# Side-chain swaps in a minibinder against a molybdopterin synthase sulfur carrier subunit

The target is the molybdopterin synthase sulfur carrier subunit from Chloroflexota.

Target sequence: MTLRILYFATMRDLAGVREETVSLPDGLRVKDLKSLLGRKHPELIKAFNSAIFAVNREFAFDDHPLKEGDEVAIFPPVSGGSVNQPTILRIVREPLDMNTLLKEIITPTAGAACVLTKGVQAHSERDGPLEKPHQPSEDSSPMVEEQMEQVAQEIRDRWESVEGVAIVQHLGEVQPGAPTVMVVCTAAHRDAGVFEAARYGLDRMDQTIPLSEKEIDPE

Starting binder: MKIKEEGIYTLSEEVKTKKGNPVVAILVLVNPEDLDKLPNGANYPNFIKNEKGELEPIGAPVVIIIKLPKEDPEKAFEEEFKEFLELVKEL

Predicted complex (target, then binder):
Amino acid sequence: MTLRILYFATMRDLAGVREETVSLPDGLRVKDLKSLLGRKHPELIKAFNSAIFAVNREFAFDDHPLKEGDEVAIFPPVSGGSVNQPTILRIVREPLDMNTLLKEIITPTAGAACVLTKGVQAHSERDGPLEKPHQPSEDSSPMVEEQMEQVAQEIRDRWESVEGVAIVQHLGEVQPGAPTVMVVCTAAHRDAGVFEAARYGLDRMDQTIPLSEKEIDPE
Amino acid sequence: MKIKEEGIYTLSEEVKTKKGNPVVAILVLVNPEDLDKLPNGANYPNFIKNEKGELEPIGAPVVIIIKLPKEDPEKAFEEEFKEFLELVKEL
């Protein structure tokens, strides 16, 4: 399969080109593309740990399948992280995966992690609005990315002992009761405020991402 | 509720927050090497029923403790759970 790769911002500097065409065997995924591009452009290897990938203008993970003619855009992270203070800001269309996220955000120094989630209410009086999709549009991702970056920075400003910060926002159709936002905060000690930090992050994400719901009031 | 299996110790309890919402608080004790053995998110409550039988849009808060003191780790963990429940009540 043949792919078109687009590099943005500092990724252009690391790759040395604005765009390129690459070939991969059929049936491979974003993680395999990362391996190819890392061999071709060794300076990208470190950056891929925190880079944002989009396939055909939709955010993609390592396990995202690739097909003939896909356009893969590569961005620097929405906000920077370090080895001891990782930051993961992610928009997804698949169900939220707590266990995979924990493996990515928990460092060897972590002694505690708090995971908070929020979903759309599965409520008999409101079941209709729960079918409303969080459909991403081409224009919705920059606003969500800016919000996630701002919220992560606010967490780090207020809780200096927080090590890892992860915010995952689902955009798209959800089943009733499925989580739509997940926030993870980690720290070296269990009493370092990971619960308060994660709660702050969850509340902040809920305030500014509109859910297009219409209340249904039949009994 | 107490669950011990495969190096994972889980305490959970339904508590009522100051806002009156019932919430299931979950505290997990795990070694770093056993993190991949945690139940996937589908096994944790994603929302709870209130006193009227309606579902609330709050997922169960989960705190994972990765490092334990060597002396009487179960007692120390159970004491941490009591403190955690007080934090959850502030929801």

All structures and outcomes here are a structural model's predictions, plausible but not verified by experiment.

## 1. E to K at position 90

The binder's E90 sits in the helix, where its backbone hydrogen-bonds to target R199. If we introduce lysine, the prediction is much looser binding than for the starting design, which remains the current lead. The model cannot place this candidate reliably. The charge reversal probably creates repulsion near R199.

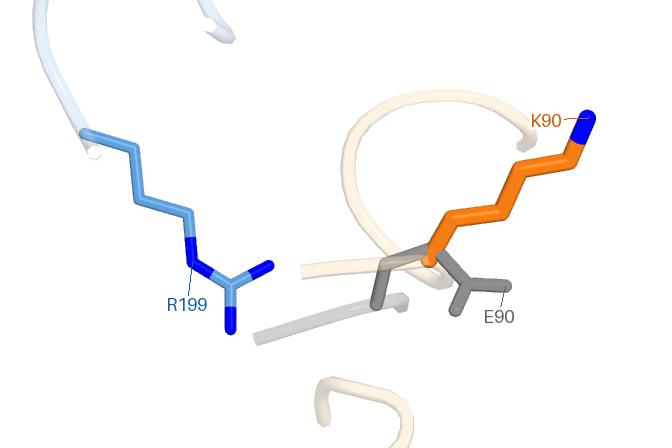
E to K at position 90, overlaid on the earlier pose near target R199, with the old side chain gray, the new one orange and target residues blue. Throughout, dashed lines are the polar contacts of just the one model drawn; the description keeps to bonds found in a majority of the models.

## 2. L to N at position 38

L38, in a binder loop, makes a backbone hydrogen bond to target N99. The swap to asparagine is predicted to be strongly affinity-reducing, and no dependable binding geometry emerges. Asparagine could offer the same backbone bond, so the leucine side chain may matter for shaping the loop.

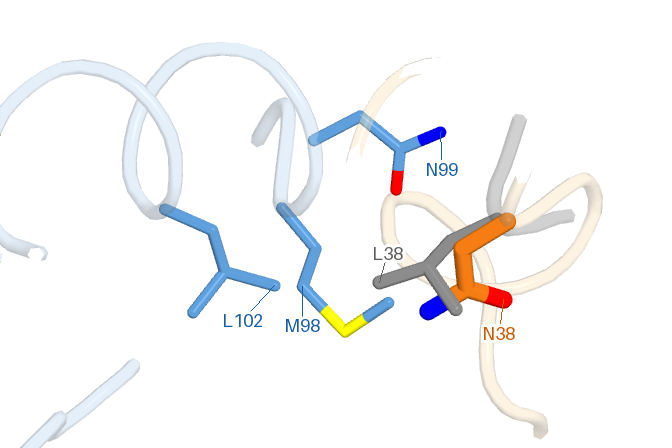
L to N at position 38, overlaid on the earlier pose near target M98, N99 and L102.

## 3. I to E at position 65

The binder's I65, on the fifth strand, rests against target R190. With glutamate here, predicted affinity goes down. E65 only grazes target G111, A112 and R190, and no salt bridge appears. An arginine has a long nonpolar stem, and isoleucine is probably the better partner for it.

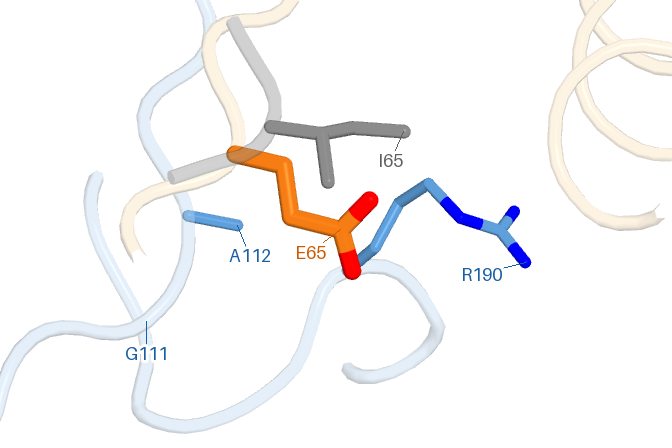
I to E at position 65, with target G111, A112 and R190.

## 4. L to N at position 35

L35, in a binder loop, leans on target I106. Modelled engagement of the target wanes sharply for the asparagine candidate, which has no trustworthy placement. The likely cause is that a polar amide, which prefers water or a hydrogen-bond partner, replaces one half of a hydrophobic pair.

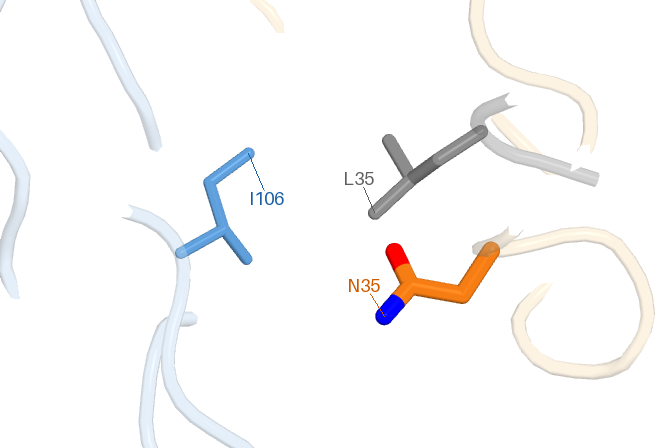
L to N at position 35, overlaid on the earlier pose near target I106.

## 5. V to A at position 63

V63, on the binder's fifth strand, lies against target C114. Compared with the current lead, the alanine candidate is predicted to bind more weakly. A63 just brushes target A113 and C114. Its methyl group seems too small to fill the space between the chains.

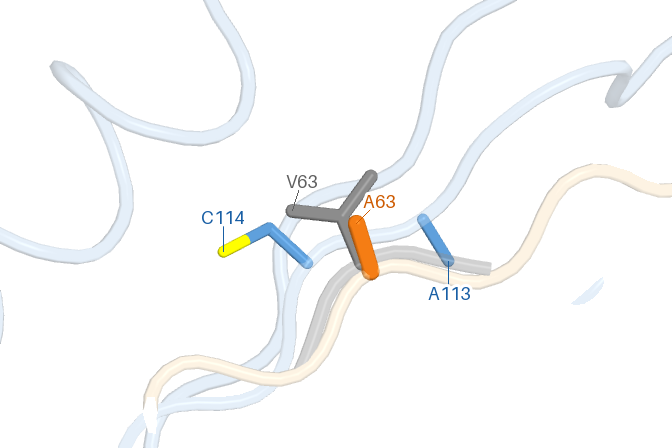
V to A at position 63, with target A113 and C114.

## 6. P to D at position 57

P57, in the binder's fourth strand, nestles against target G119, V120 and Q121. Once aspartate replaces it, the computed interaction is undermined.

D57 hydrogen-bonds to the backbone of target A122, and the binder moves. The backbone bond to target V115 passes from binder V62 to V63, suggesting a slip in strand register, and binder I64 leaves target L102. The new polar bond apparently cannot replace proline's rigidity and nonpolar surface.

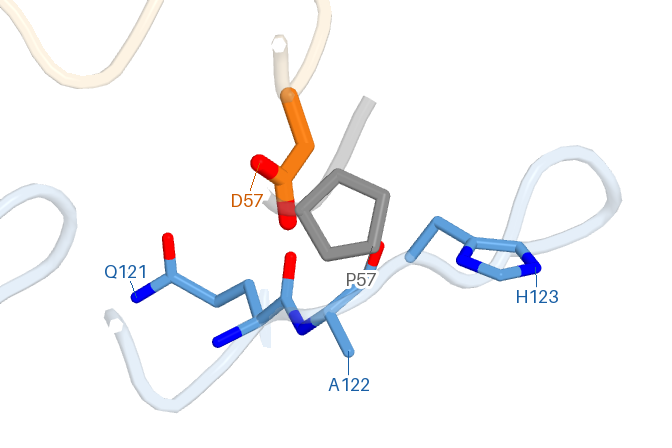
P to D at position 57, with target Q121, A122 and H123 and the old binder overlaid on the new pose.

## 7. L to K at position 38

This swap again replaces the binder leucine whose backbone bonds to target N99. If we introduce lysine, we expect looser binding.

K38 has no lasting contact with the target, and the binder settles differently. Binder L35 gains target L102, but binder V62 loses its backbone pairing with target V115. As with asparagine, a polar side chain may fail to hold the loop as leucine does.

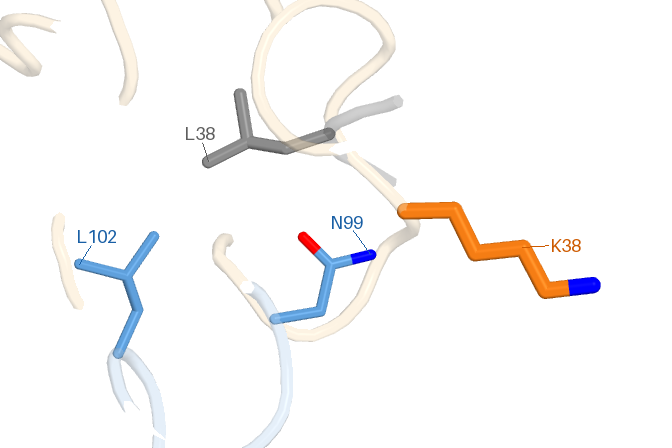
L to K at position 38, with target N99 and L102.

## 8. A to L at position 42

A42 sits in a binder loop without consistently touching the target. The swap to leucine is predicted to be affinity-enhancing, and this candidate becomes the current lead.

L42 reaches target M98, a flexible nonpolar partner well suited to leucine, while binder Y44 lets go of it. The binder also repositions: its D36 forms a salt bridge with target R12, its N40 bonds to target N99, and its E56 meets target K118. Binder K19 no longer crowds the like-charged target R199. The gain probably reflects both the hydrophobic contact and this new seating.

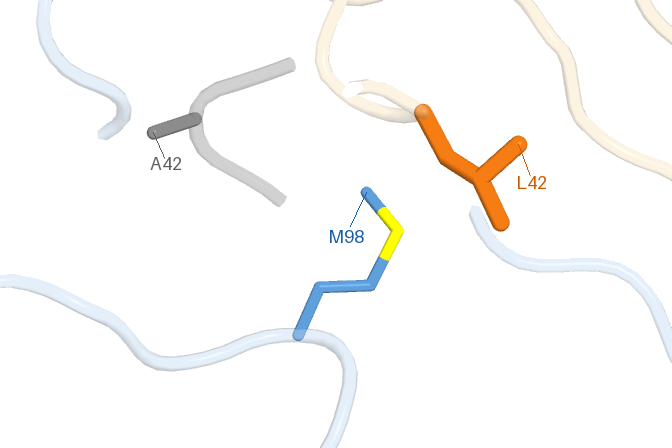
A to L at position 42, with target M98 and the old binder overlaid on the new pose.

## 9. A to I at position 60

A60, in the loop before the binder's fifth strand, lightly touches target V115. With isoleucine, predicted affinity holds about steady, so the lead keeps alanine.

I60 presses against target T117, but the binder shifts, breaking the hydrogen bond from its N40 to target N99 and the salt bridge from its E56 to target K118. Gains and losses may roughly cancel.

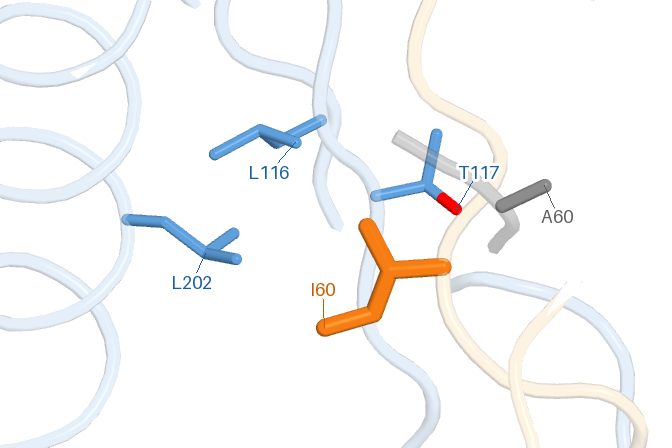
A to I at position 60, with target L116, T117 and L202.

## 10. K to S at position 67

In the current lead, K67 follows the binder's fifth strand and lies against target R57. Predicted engagement falls steeply for the serine candidate.

S67 makes a backbone-to-backbone bond with target G111, while binder N40 and E56 lose their bonds to target N99 and K118 as the binder moves. Those bonds also vanished in the previous candidate at no evident cost, so the contacts do not explain so large a drop.

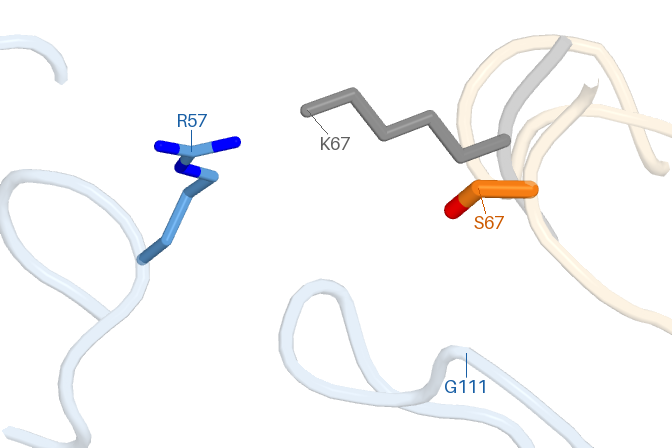
K to S at position 67, with target R57 and G111.

## 11. K to Y at position 67

The same binder lysine, next to target R57, now becomes tyrosine. Against the current lead, predicted binding is weaker.

Y67 lies on target A112 and R190. The binder moves, again losing its N40 and E56 bonds, and its K19 returns to the vicinity of target R199. With both a small polar and an aromatic replacement faring worse, lysine's length, flexibility or charge may help set the binding position.

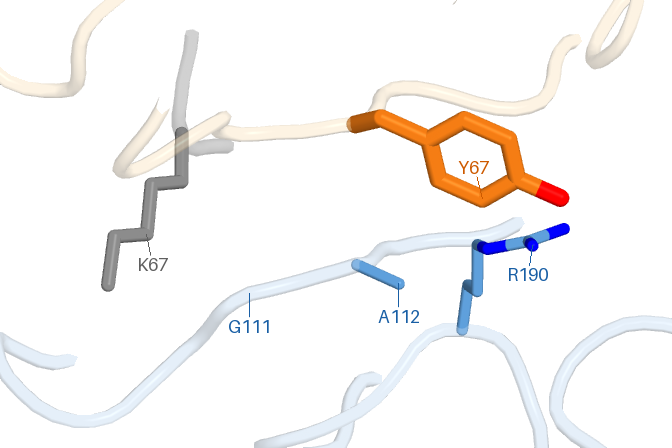
K to Y at position 67, with target G111, A112 and R190 and the old binder overlaid on the new pose.

## 12. I to Q at position 66

The binder's I66 tucks against target I106, A110 and G111, and its backbone bonds to target G111 and R57. Once glutamine is in place, the modelled interaction is roughly preserved, and the lead is unchanged.

Q66 lies against target R190 instead. In the altered arrangement, binder P32 meets target P108, binder E33 meets target F8, and binder N43 bonds to target D97. These contacts may compensate for what isoleucine supplied.

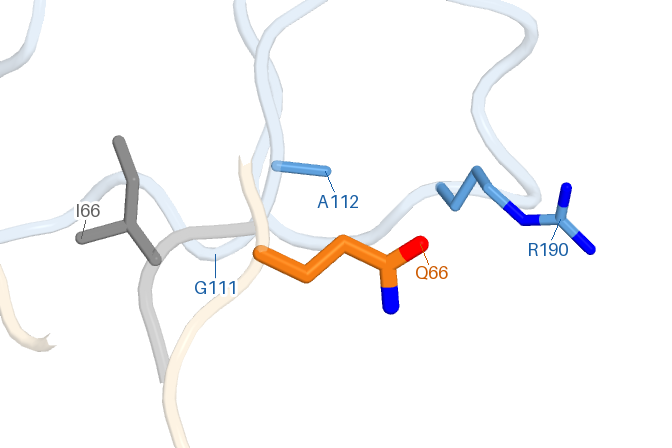
I to Q at position 66, with target G111, A112 and R190 and the old binder overlaid on the new pose.

## 13. E to R at position 54

E54, on the binder's fourth strand, has no persistent target partner in the current lead. If we introduce arginine, the model predicts essentially steady binding, and the swap is not kept. R54 merely skims target H123. The side chain probably faces mostly solvent, where either charge is comfortable.

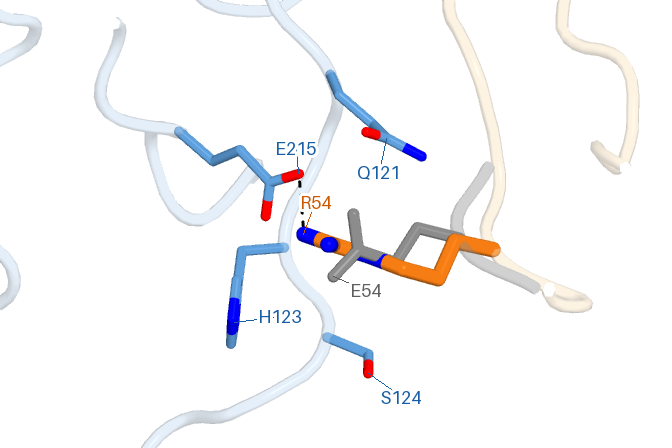
E to R at position 54, with target Q121, H123, S124 and E215.

## 14. V to L at position 63

We return to the binder valine lying against target C114. The swap to leucine is predicted to be strongly affinity-enhancing. This candidate, which also carries L42, becomes the current lead.

L63 keeps C114 and extends to target R190. Elsewhere, binder L35 gains target K103 and binder L42 gains target L96 and T117, although the bonds from binder D36 to target R12 and from binder N40 to target N99 disappear. Alanine was worse than valine and leucine is better, which suggests a space that rewards a fuller nonpolar side chain.

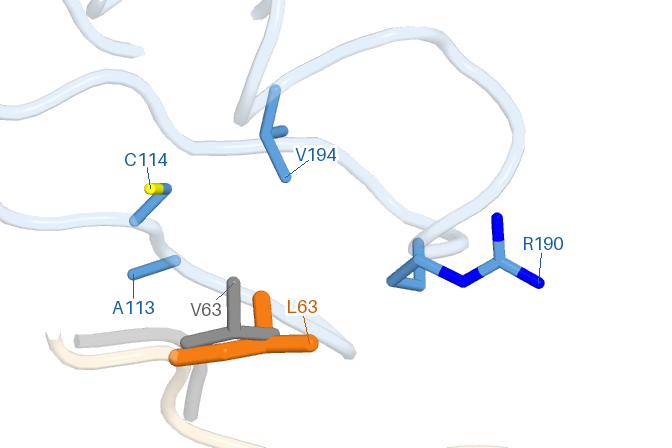
V to L at position 63, with target A113, C114, R190 and V194.

## 15. V to D at position 62

The binder's V62 pairs backbone to backbone with target V115. With aspartate, predicted affinity goes down sharply, and the model finds no convincing placement. Valine favors strand geometry, whereas aspartate is a poor strand former and costly to bury. Either property could disrupt the pairing.

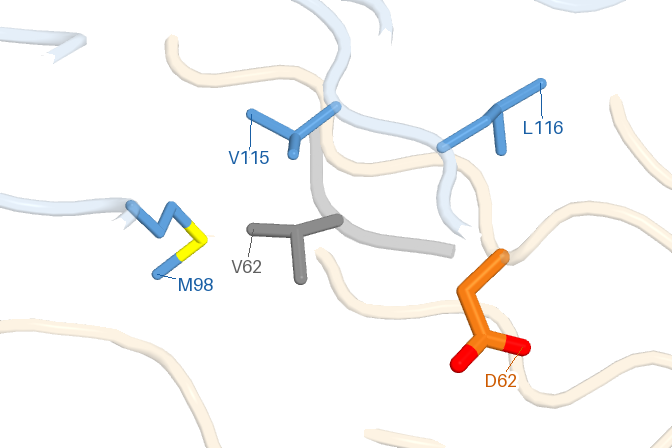
V to D at position 62, overlaid on the earlier pose near target M98, V115 and L116.

## 16. D to L at position 36

In the current lead, the binder's loop residue D36 lies against target K103, and its backbone bonds to target N99. Computed engagement wanes greatly for the leucine candidate.

L36 touches target K103 and I106, but the N99 bond is gone. The binder shifts, and its L42 loses target L96, M98 and T117. Aspartate may suit the neighboring positive charge and hold the loop so that L42 can reach its site.

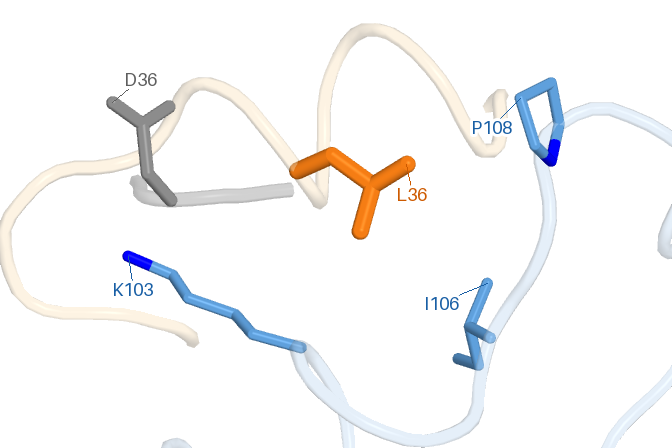
D to L at position 36, with target K103, I106 and P108 and the old binder overlaid on the new pose.

## 17. L to Y at position 38

The binder's L38 still makes its backbone bond to target N99. Beside the current lead, the tyrosine candidate is predicted to bind far more weakly.

Y38 keeps that bond and adds contact with target M98, while the binder moves and its E54 loses a hydrogen bond to target Q121. These changes hardly account for such a loss. Since asparagine and lysine also fared worse, the loop may depend on leucine's particular shape as well as its nonpolar character.

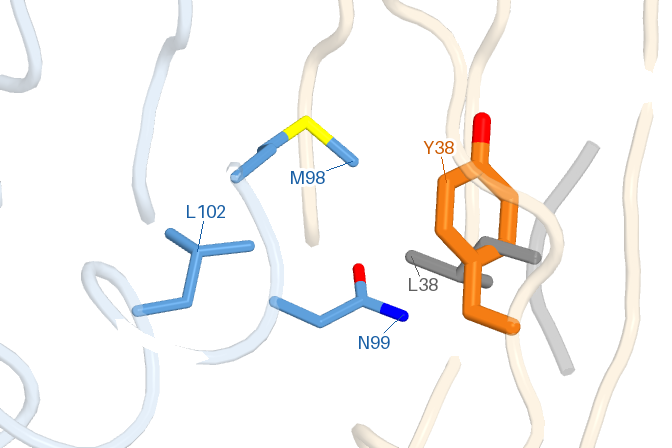
L to Y at position 38, with target M98, N99 and L102.

## The resulting design

The best design carries A to L at position 42 and V to L at position 63. Its interface is modelled with confidence, and it is predicted to bind far better than the start.

Final binder: MKIKEEGIYTLSEEVKTKKGNPVVAILVLVNPEDLDKLPNGLNYPNFIKNEKGELEPIGAPVLIIIKLPKEDPEKAFEEEFKEFLELVKEL

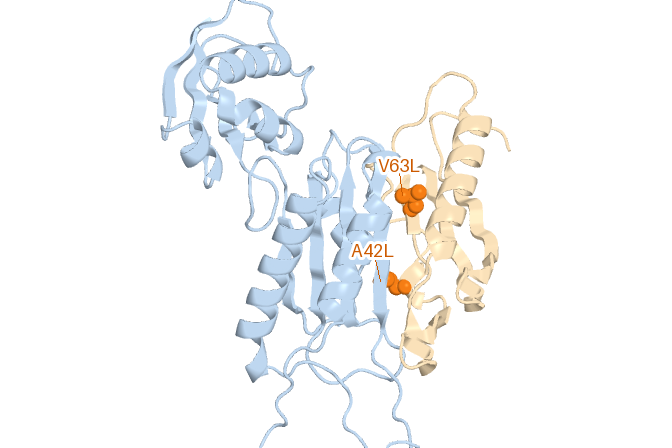
The final complex, with the target pale blue, the binder pale orange and the side chains that differ from the start as orange spheres.

## What this target wants from a binder

The predictions favor a binder that pairs backbones with the target strand, joining binder P57, G59, V62, I64 and I66 to target G119, T117, V115, A113 and G111, respectively. Along this stretch they favor proline at binder position 57, valine at 62, leucine at 63 against target C114 and R190, and isoleucine at 65. Acidic replacements at 57, 62 and 65, and shrinking 63, are disfavored.

In the binder's loop, the model prefers leucine at 35 against target L102, K103 and I106, and at 42 against target L96, M98, T117 and M182. Binder D36 and L38, whose backbones bond to target N99, appear best left alone, as does binder K67.

Binder F84, L87 and L91 cover target F195, while binder E80 and E83 pair with target R190 and binder E56 with target K118, though none of these was swapped. The predictions argue against a positive charge at binder position 90, near target R199.

Binder positions 54, 60 and 66 each tolerate the one swap tried. Added bulk is favored at 42 and 63 but not at 36, 38 or 67, so a new contact alone does not predict tighter binding.